# Redesigning a three-helix minibinder, one round at a time

The target is a DUF892 family protein from Rhodobacterales; the sequence used may be only one domain of it.

Target sequence: MMRIDTLEDLYLEQLKDIYSANEQALDITKKMTDAASDADLGNALQAGAGSIRGGLAALEQMAQRHDEHLGGALCKGMKGLAIEAHAQALAQPFGDPATKDAMIITQFQHLAHYAIAGYGCLIAFADRLELDDDLASLKDCLDAAYVTDRTMTQLATGRRSNDART

The binder is a minibinder of 68 residues.

Starting design: RKFSDEAIELFRKLLVLAESENTEETKAEAERLKEQLKELKAKRPPSDRDINNIYFYISIKMKYHFGI

Predicted complex (target, then binder):
């Protein structure tokens, strides 16, 4: 039943939604890892996949504490982002590997920003609901997502710095 | 508390709409409430991660559910 009468009902529904989002993000991130040419980008994407797996495990533990079942939900927001990532970074032909890598960074950061935003939303609800164990776990998930995003930003700006000409 | 009861209720309403049937009525209500969310965000510092995260999250859901 998708009846959402209370903040707790909404919180539990959003746990399922963010779990779906992370499943979809993991799938597309693995594909972008295979497509990446730069070794540092490939390593950063593998670390990002690890962070997503950590988020999935944390959400499973939270759901278990609430006697909720995960899976079967479909996050439409991440579905849209994943379709765009596939179309723009994987299915599109590129004239050179560096341009493809730049698109992969861009599309991955869209996924990372959505995860950061989703964890932020869950944190606001968990805090209001005084769910201290969930809150602690969600903050760890959020921190890991921020690290991943900062790594991608460093690759994007370092790539421009590496292209600097004297 | 990081958010008022009114703010939490606004987030709840928008997230419920993102799971509802996409009709002219639900889309119009989502547009109306999204303007209230923009106003709430405008009252907070631009560097406020809490509201910025929620605003982005809901905006993506509105984009892919309603096209707004």
């Amino acid at each position: 039943m998708m009846r959402i009468d209370t903040l707790e009902d909404l919180y539990l529904e959003q746990l399922k939604d963010i779990y779906s989002a992370n499943e979809q993000a993991l799938d597309i991130t693995k594909k972008m890892t295979d497509a990446a040419s730069d070794a540092d980008l490939g390593n950063a994407l593998q670390a990002g996949a690890g962070s997503i797996r950590g988020g999935l495990a944390a959400l499973e533990q939270m759901a278990q504490r609430h006697d909720e079942h995960l899976g079967g939900a479909l996050c439409k927001g991440m579905k849209g982002l994943a379709i765009e990532a596939h179309a723009q970074a994987l299915a599109q032909p590129f004239g050179d590997p560096a341009t493809k890598d730049a698109m992969i960074i861009t599309q991955f950061q869209h996924l990372a920003h959505y995860a950061i935003a989703g964890y932020g939303c869950l944190i606001a609800f968990a805090d209001r609901l005084e769910l201290d164990d969930d809150l602690a776990s969600l903050k760890d998930c959020l921190d890991a997502a921020y690290v991943t995003d900062r790594t991608m930003t460093q690759l994007a700006t370092g790539r421009r710095s590496n292209d600097a000409r004297t | 508390r990081k958010f008022s009861d009114e703010a939490i209720e606004l987030f709840r309403k928008l997230l419920v709409l993102a799971e509802s049937e996409n009709t002219e009525e639900t889309k119009a209500e989502a547009e109306r409430l999204k303007e209230q969310l923009k106003e709430l965000k405008a009252k907070r510092p631009p560097s406020d991660r809490d509201i910025n995260n929620i605003y982005f999250y809901i905006s993506i859901k509105m984009k892919y559910h309603f096209g707004i």

The binder used its first loop, helix 1 and helix 3 to grip a largely helical face of the target. Helix 2 made no listed contact. Near the start of the chain, Phe3 packed on the target's Ala124, and Asp5 formed a salt bridge with its Arg128. Along helix 1, Ile8, Phe11 and Leu15 met a greasy strip that included the target's Leu7, Leu10 and Phe125. On helix 3, Tyr57 lay against the target's Ile18, Tyr114, Ala117, Gly118 and Cys121, Lys61 paired with Asp17, and Tyr64 reached Gly77, Gly80, Leu81 and Glu84.

In each round, one or two mutations were made in the best design so far, the incumbent, and the result was compared with it. All structures and effects here were computed by a structure prediction model, and no experiment has confirmed them.

## Round 1: Ile8 to Val

Ile8 sits on helix 1, where it packed on the target's Leu7 and Phe125. Val keeps the branched, nonpolar character but is one carbon shorter.

The variant was expected to be a weaker binder, so the starting design remained the incumbent. Val8 now lay against the target's Arg128 instead of Leu7 and Phe125. Phe3 also lost Ala124, and Asn53 lost Ile116. The smaller side chain probably filled the greasy strip less well.

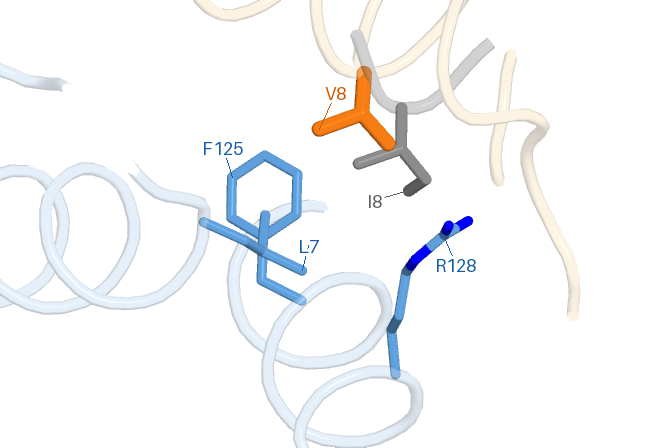
Close-up of Ile8 to Val, with the old side chain in gray, the new one in orange, and the target's Leu7, Phe125 and Arg128 in blue. Only one of the repeated predictions is pictured each time, with dashes for its possible hydrogen bonds; the text counts only contacts that most of the models share.

## Round 2: Arg49 to Phe

Arg49, near the start of helix 3, packed on the target's Tyr146. The mutation replaced a long, charged side chain with an aromatic one.

By the model, the new design was more likely to bind, and it became the incumbent. Phe49 itself came only marginally close to Tyr146. The clearer changes were on helix 1, where Phe11 gained Leu10 and Gln14, while Arg12 lost Leu10 and Leu15 lost Phe125. An uncharged ring may suit the neighborhood of Tyr146 better than Arg did, but the local contacts explain little of the gain.

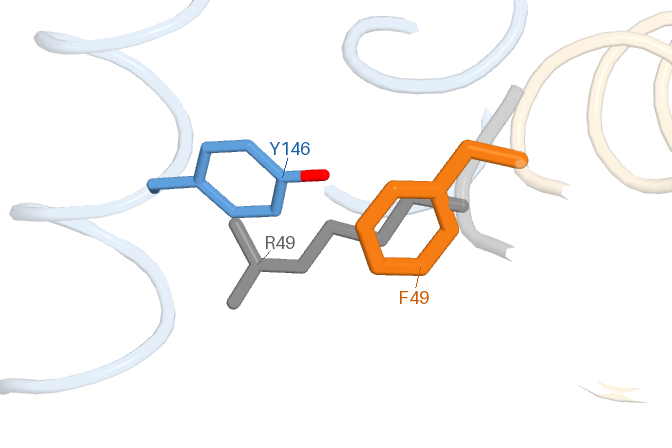
Close-up of Arg49 to Phe, with the target's Tyr146 drawn.

## Round 3: Leu15 to Pro and Lys61 to Phe

Leu15, on helix 1, packed on the target's Gln14. Lys61, on helix 3, held a salt bridge with the target's Asp17. One mutation put Pro within a helix, and the other exchanged a positive charge for an aromatic ring.

The pair was far less likely to bind, by the model, and the incumbent was kept. The variant's placement was too uncertain for new contacts to be read. Pro tends to disrupt helices and Phe cannot pair with an acid, so either change could have done the damage; this round cannot separate them.

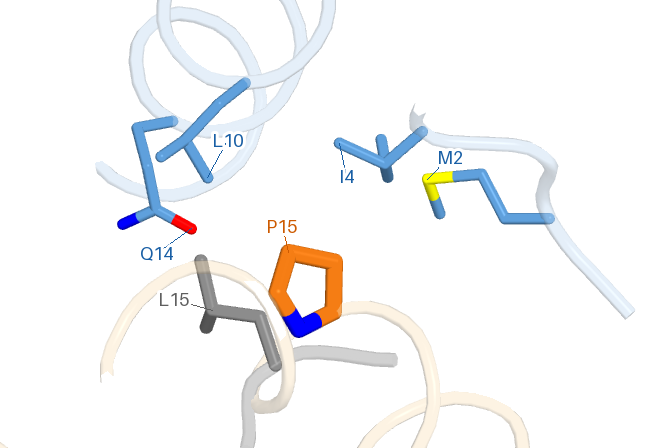
Close-up of Leu15 to Pro, with the target's Met2, Ile4, Leu10 and Gln14 drawn.

## Round 4: Ile8 to Leu and Tyr64 to Phe

In the incumbent, Ile8 packed on the target's Arg128. Tyr64, toward the end of helix 3, packed on Gly77, Gly80, Leu81 and Glu84 and also hydrogen-bonded to Glu84. Leu is the same size as Ile but differently branched, and Phe is Tyr without its hydroxyl.

This double mutant was predicted to be a weaker binder, and the incumbent stood. Leu8 actually touched more of the target, reaching Leu7 and Phe125 as well as Arg128. Phe64 kept all its packing but lost the hydrogen bond to Glu84, which may account for part of the decline.

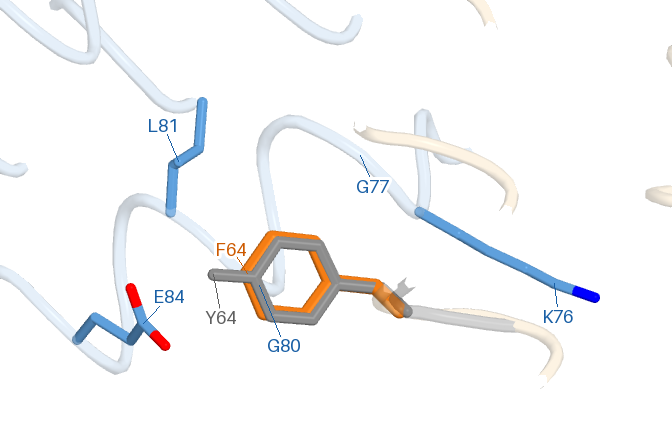
Close-up of Tyr64 to Phe, with the target's Lys76, Gly77, Gly80, Leu81 and Glu84 drawn.

## Round 5: Lys27 to Ile and Leu33 to Phe

Both residues lie on helix 2, and neither had a steady contact with the target. The first mutation removed a charge, and the second enlarged a nonpolar side chain.

The model rated this variant a much weaker binder, so neither mutation was carried forward. The new side chains did not touch the target either, and His65 even gained a hydrogen bond to the target's Lys76. The contacts do not explain the result.

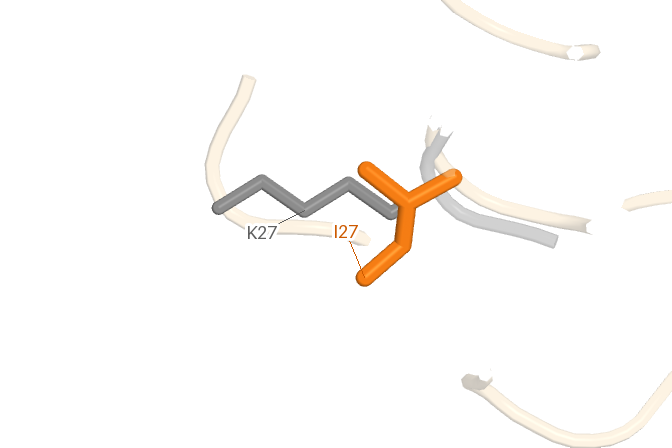
Close-up of Lys27 to Ile, where no target residue is close enough to be drawn.

## Round 6: Leu15 to Ile and Tyr57 to Phe

Leu15 still packed on the target's Gln14. Tyr57, in the middle of helix 3, packed on Ile18, Tyr114, Ala117, Gly118 and Cys121 and hydrogen-bonded to Asp17 and Tyr114. The mutations reshaped one nonpolar side chain and removed the hydroxyl from the other.

The double mutant was expected to be a stronger binder and took over as the incumbent. Ile15 kept its contact with Gln14. Phe57 kept every packing partner but gave up both hydrogen bonds. Perhaps the plain ring was easier to bury than one carrying a polar group, though the gain belongs to the pair until a variant separates them.

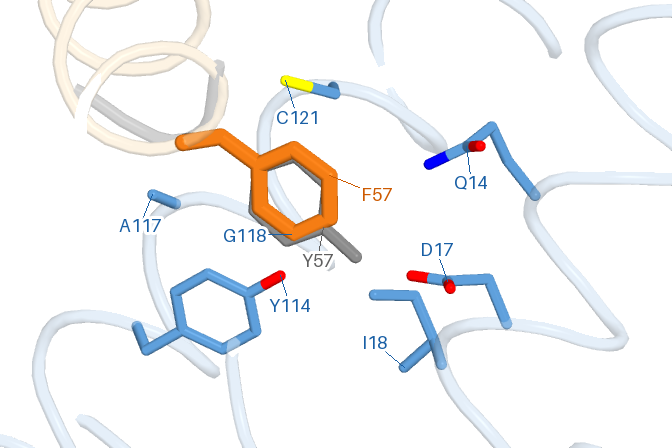
Close-up of Tyr57 to Phe, with the target's Gln14, Asp17, Ile18, Tyr114, Ala117, Gly118 and Cys121 drawn.

## Round 7: Arg12 to Glu and Phe57 to His

Arg12, on helix 1, packed on the target's Ile4, and its side chain hydrogen-bonded to that residue's backbone. Phe57 sat in its five-residue contact patch. Glu would reverse the charge at position 12, while His would keep a ring at position 57 but make it polar.

By the model, the variant was far less likely to bind, and the incumbent held its place. No trustworthy placement emerged, so the fate of each contact is unknown. A polar ring may be a poor substitute for Phe57, but the charge reversal could equally be to blame.

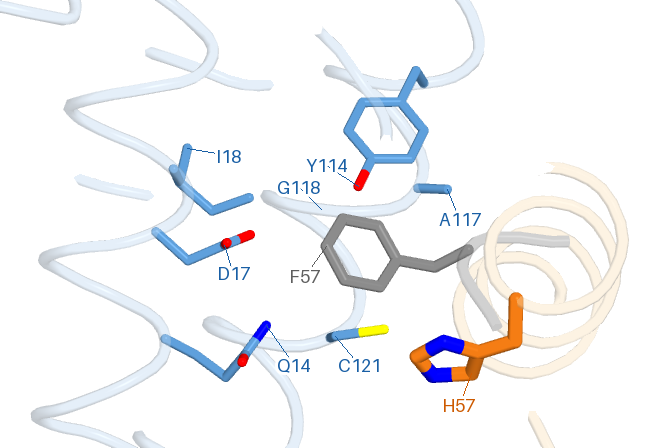
Close-up of Phe57 to His, laid onto the earlier design's pose, with the target's Gln14, Asp17, Ile18, Tyr114, Ala117, Gly118 and Cys121 drawn.

## Round 8: Lys61 to Tyr

Lys61 was still paired with the target's Asp17. Here it changed alone, to a large aromatic residue that can hydrogen-bond but carries no positive charge.

The variant was predicted to bind much more weakly, and Lys61 stayed. The model could not settle on a pose for it. The likely reason is the lost charge pairing with Asp17, which would also fit the result when Phe was placed here in round 3.

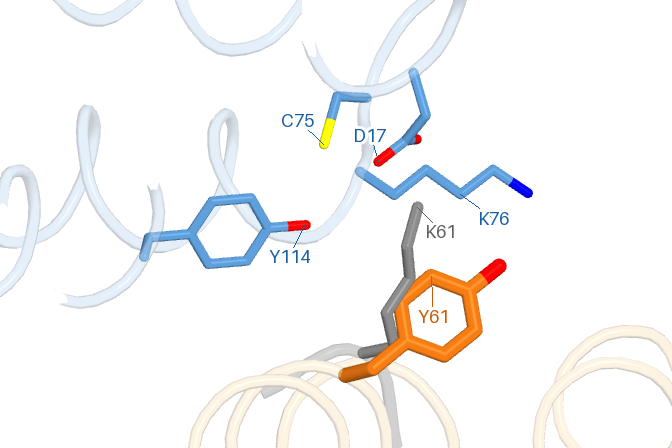
Close-up of Lys61 to Tyr, with the target's Asp17, Cys75, Lys76 and Tyr114 drawn.

## Round 9: Phe11 to Tyr

Phe11, on helix 1, packed on the target's Leu10, Gln14, Cys121 and Phe125. Tyr has the same ring plus one hydroxyl.

That small addition made the design far less likely to bind, by the model, and the incumbent was unchanged. The interface was no longer predicted with confidence. The mostly nonpolar surroundings probably leave a hydroxyl poorly accommodated.

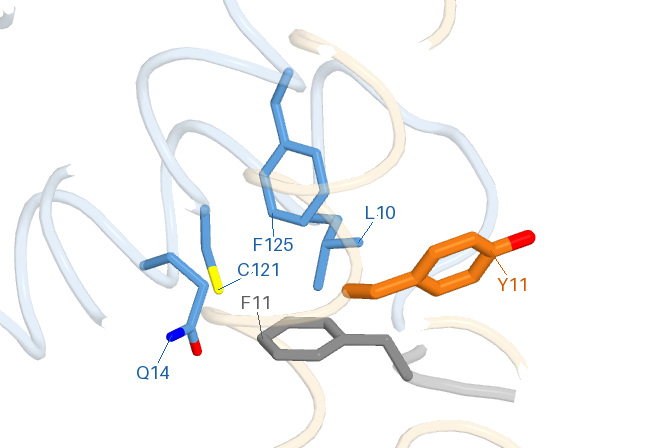
Close-up of Phe11 to Tyr, laid onto the earlier design's pose, with the target's Leu10, Gln14, Cys121 and Phe125 drawn.

## Round 10: Asp5 to Lys and Val16 to Asn

Asp5, at the start of helix 1, formed a salt bridge with the target's Arg128. Val16, farther along, packed on Ile4. The mutations reversed a charge and made a nonpolar position polar.

The result was expected to be a weaker binder, so both residues reverted. Lys5 made only slight contact with Arg128. Asn16 still packed on Ile4, and its side chain gained a hydrogen bond to that residue's backbone. Placing Lys near Arg128 sets like charges against each other, a plausible cause, though Asn16 was not tested separately.

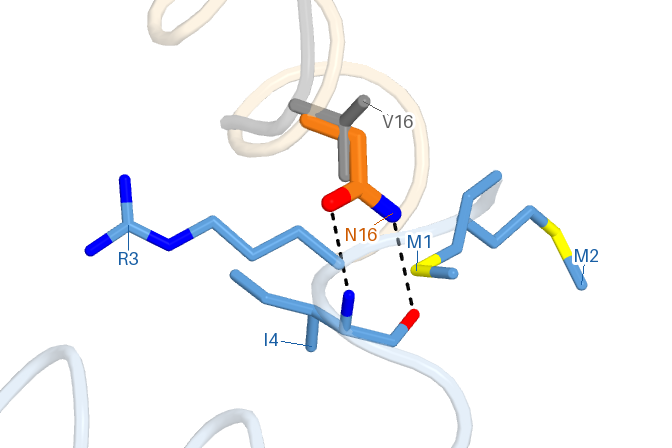
Close-up of Val16 to Asn, with the target's Met1, Met2, Arg3 and Ile4 drawn.

## Round 11: Ala18 to Trp

Ala18, on helix 1, only grazed the target's Lys76. Trp, the bulkiest natural side chain, could reach much farther.

It did reach farther, packing on Lys76, yet the model judged the variant a far weaker binder and the incumbent remained. Glu19 also moved out of range of Asp17, whose like charge had been close by. The likeliest explanation is size: there may be little room for so large a residue.

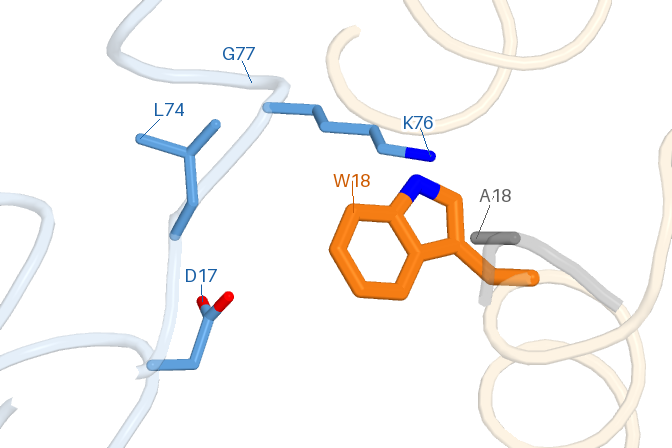
Close-up of Ala18 to Trp, with the target's Asp17, Leu74, Lys76 and Gly77 drawn.

## Round 12: Ser4 to Thr and Phe57 to His

Ser4, in the first loop, was at the edge of contact with the target's Arg128. Thr adds a methyl group there. Phe57 to His returned, this time without the mutation at Arg12.

Once more the variant was far less likely to bind, by the model, and it was set aside. No dependable pose was available. Since His57 was the mutation shared with round 7, its polarity is a reasonable suspect, but it has still not been tested alone.

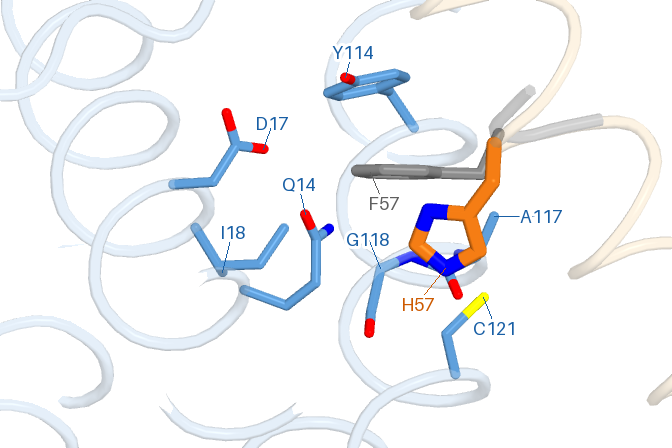
Close-up of Phe57 to His, laid onto the earlier design's pose, with the target's Gln14, Asp17, Ile18, Tyr114, Ala117, Gly118 and Cys121 drawn.

## Round 13: Phe57 to Tyr

This round restored the starting residue at position 57 while leaving Ile15 in place. Phe57 was packed on Ile18, Tyr114, Ala117, Gly118 and Cys121 of the target.

The restored Tyr was predicted to make a much weaker binder, so Phe57 stayed. Tyr57 kept all five packing contacts and added hydrogen bonds to Gln14 and Asp17. Those bonds evidently did not compensate in the model, perhaps because burying the hydroxyl is costly. With Ile15 present, then, Phe57 mattered; Ile15's own contribution remained unmeasured.

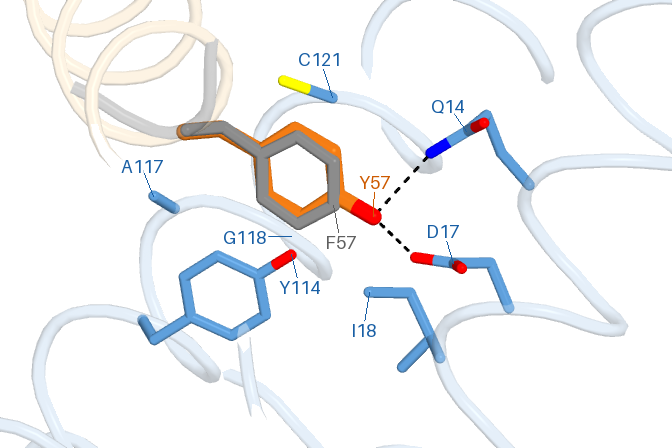
Close-up of Phe57 to Tyr, with the target's Gln14, Asp17, Ile18, Tyr114, Ala117, Gly118 and Cys121 drawn.

## Round 14: Glu19 to Val and Phe57 to Met

Glu19, on helix 1, packed on the target's Met2 but sat near the like-charged Asp17. Val would remove that charge. At position 57, Met would keep the site nonpolar but not aromatic.

The pair was expected to bind less strongly, and the incumbent survived. Val19 had no steady contact. Met57 held Tyr114, Ala117 and Gly118 but lost Ile18 and Cys121, and Phe11 also lost Cys121. Lys63 gained a salt bridge with Glu84. The flexible Met may have covered the patch less fully than a ring, although Val19 may also have contributed.

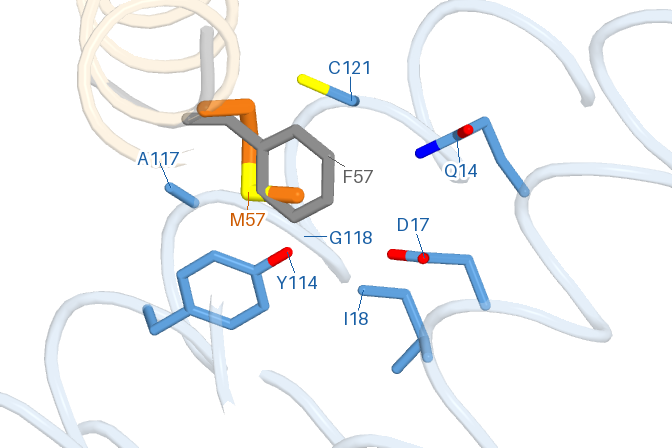
Close-up of Phe57 to Met, with the target's Gln14, Asp17, Ile18, Tyr114, Ala117, Gly118 and Cys121 drawn.

## Round 15: Arg12 to Leu and Phe49 to Tyr

Arg12 packed on the target's Ile4 and hydrogen-bonded to its backbone. Phe49 now packed on Leu142 and Tyr146. Leu would offer only nonpolar contact, and Tyr would add a hydroxyl to the ring at position 49.

The model made this a far weaker binder, and neither mutation was kept. Leu12 packed on Ile4 and Leu10 but could not make the hydrogen bond. Tyr49 lost steady contact with the target. Both losses may matter, and their shares are unknown.

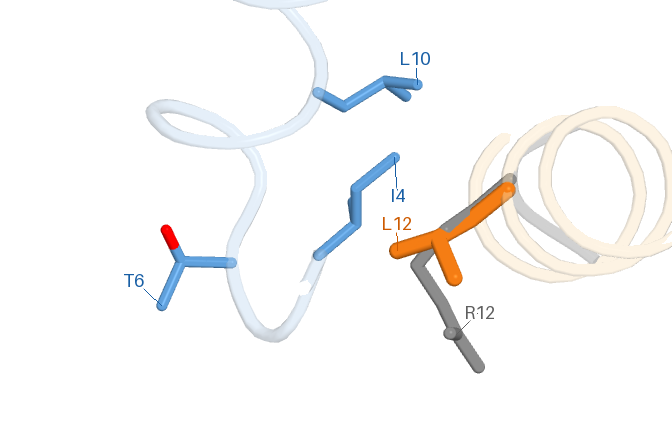
Close-up of Arg12 to Leu, with the target's Ile4, Thr6 and Leu10 drawn.

## Round 16: Asn53 to Val and Ile60 to Val

Both residues are on helix 3. Asn53 packed on the target's Ala117 and Gly120, and Ile60 on Gly77, Leu81 and Tyr114. One mutation removed a polar group, and the other trimmed a nonpolar side chain.

Together they were far less likely to bind, by the model, leaving the incumbent in place. Yet both Val residues kept exactly the same partners, so the contacts do not explain the drop.

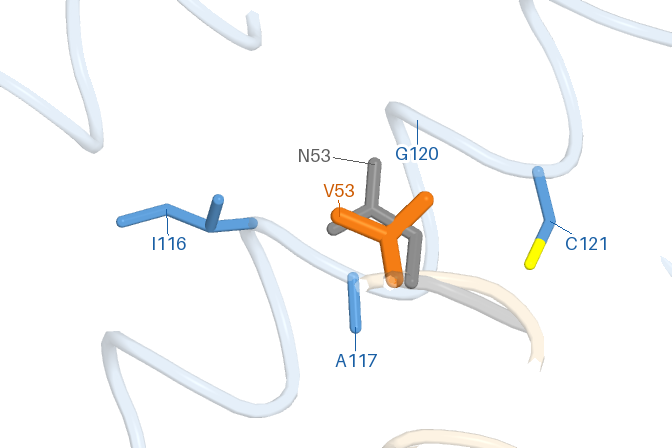
Close-up of Asn53 to Val, with the target's Ile116, Ala117, Gly120 and Cys121 drawn.

## Round 17: Phe3 to Asp

Phe3, in the first loop, packed on the target's Ala124 and Phe125, while its backbone hydrogen-bonded to Arg128. Asp is smaller and negatively charged.

The variant was predicted to be a much weaker binder, and Phe3 was retained. Its pose could not be assigned reliably. A small charged side chain probably cannot replace Phe against nonpolar neighbors.

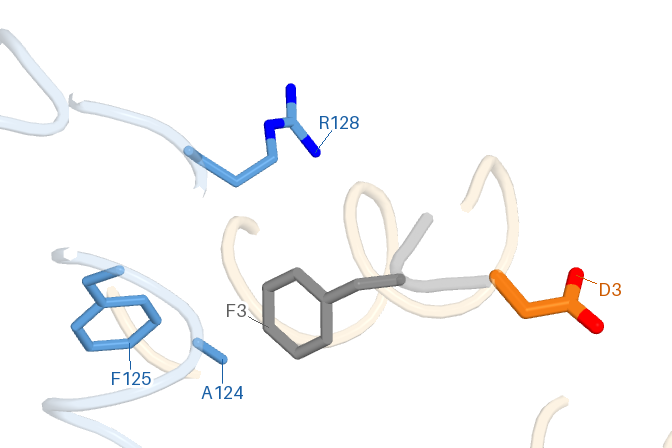
Close-up of Phe3 to Asp, laid onto the earlier design's pose, with the target's Ala124, Phe125 and Arg128 drawn.

## Round 18: Phe3 to Tyr and Phe57 to Ser

Phe3 had the same contacts as before, and Phe57 still covered its five-residue patch. Tyr would keep the ring at position 3, whereas Ser would remove nearly all the bulk at position 57.

By the model, binding became far less likely, and the incumbent was untouched. Again, the new interface was too uncertain to interpret. Ser is too small to fill the space left by Phe57, a likely cause, but Tyr3 cannot be cleared.

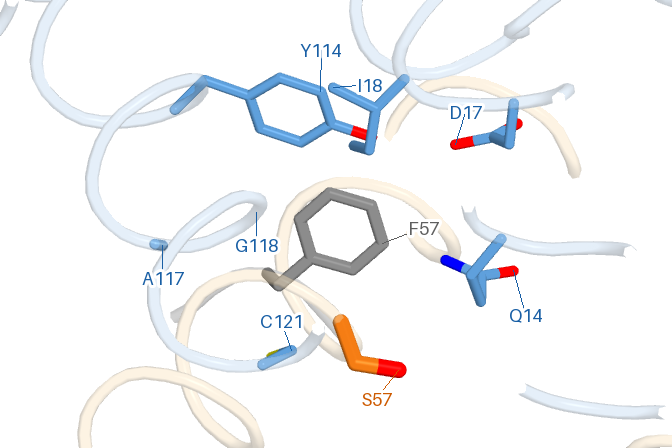
Close-up of Phe57 to Ser, laid onto the earlier design's pose, with the target's Gln14, Asp17, Ile18, Tyr114, Ala117, Gly118 and Cys121 drawn.

## Round 19: Glu19 to Arg

Glu19 packed on the target's Met2, with the like-charged Asp17 nearby. Arg reversed the charge and lengthened the side chain.

Predicted binding was about the same, so the mutation was not carried forward. Arg19 packed on Met1 and Ile4, and its side chain hydrogen-bonded to the backbone of Met2. Arg12 gained Leu10, but Val16 lost Ile4. Gains and losses may simply have balanced.

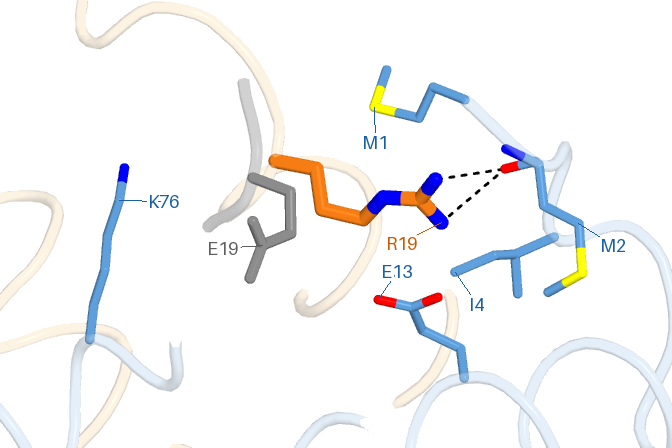
Close-up of Glu19 to Arg, with the target's Met1, Met2, Ile4, Glu13 and Lys76 drawn.

## The design that remained

The best design was the incumbent from round 6, which differs from the start by Arg49 to Phe, Leu15 to Ile and Tyr57 to Phe. It is expected to be a far stronger binder than the starting design, and its interface was predicted with confidence.

Final design: RKFSDEAIELFRKLIVLAESENTEETKAEAERLKEQLKELKAKRPPSDFDINNIYFFISIKMKYHFGI

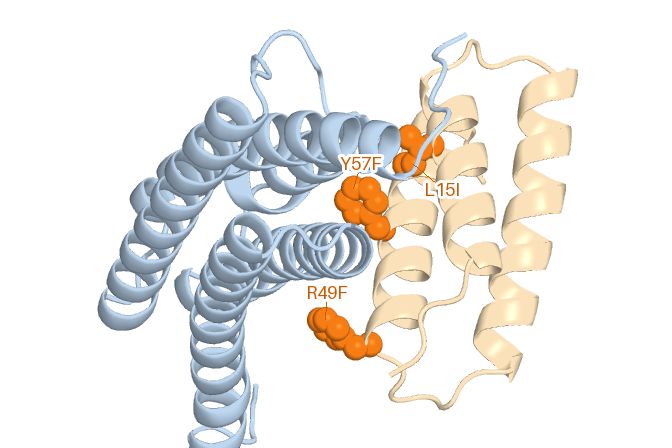
The whole final complex, with the target in pale blue, the binder in pale orange, and the side chains that differ from the start as orange spheres.

## What this target wants from a binder

The predictions favor a nonpolar, aromatic core. Phe11 should meet the target's Leu10, Gln14, Cys121 and Phe125, and Phe57 should cover Ile18, Tyr114, Ala117, Gly118 and Cys121. Tyr did much worse at either position when tested alone, so an added hydroxyl is best avoided, even where it forms hydrogen bonds. Phe3 is favored over Asp beside Ala124 and Phe125. At position 8, Ile was preferred to the shorter Val; Leu was tried only alongside another mutation.

Charge matters at the edges. Lys61 opposite the target's Asp17 is well supported, since Tyr alone cost a great deal. Asp5 opposite Arg128 and Arg12 at the backbone of Ile4 look useful, but their replacements were always tested in company.

Phe49 was favored over Arg near Leu142 and Tyr146. Ala18 is best kept small. Position 19 is more forgiving, as Glu and Arg came out about equal. Ile15 arrived with Phe57, so its separate value is unknown. Tyr64, Asn53 and Ile60 are sensibly kept, with the same caution about paired mutations.

Finally, new contacts alone did not predict success: Trp18 gained one and fared far worse. Nor is a residue free to change because it misses the target, as the paired mutations on helix 2 showed.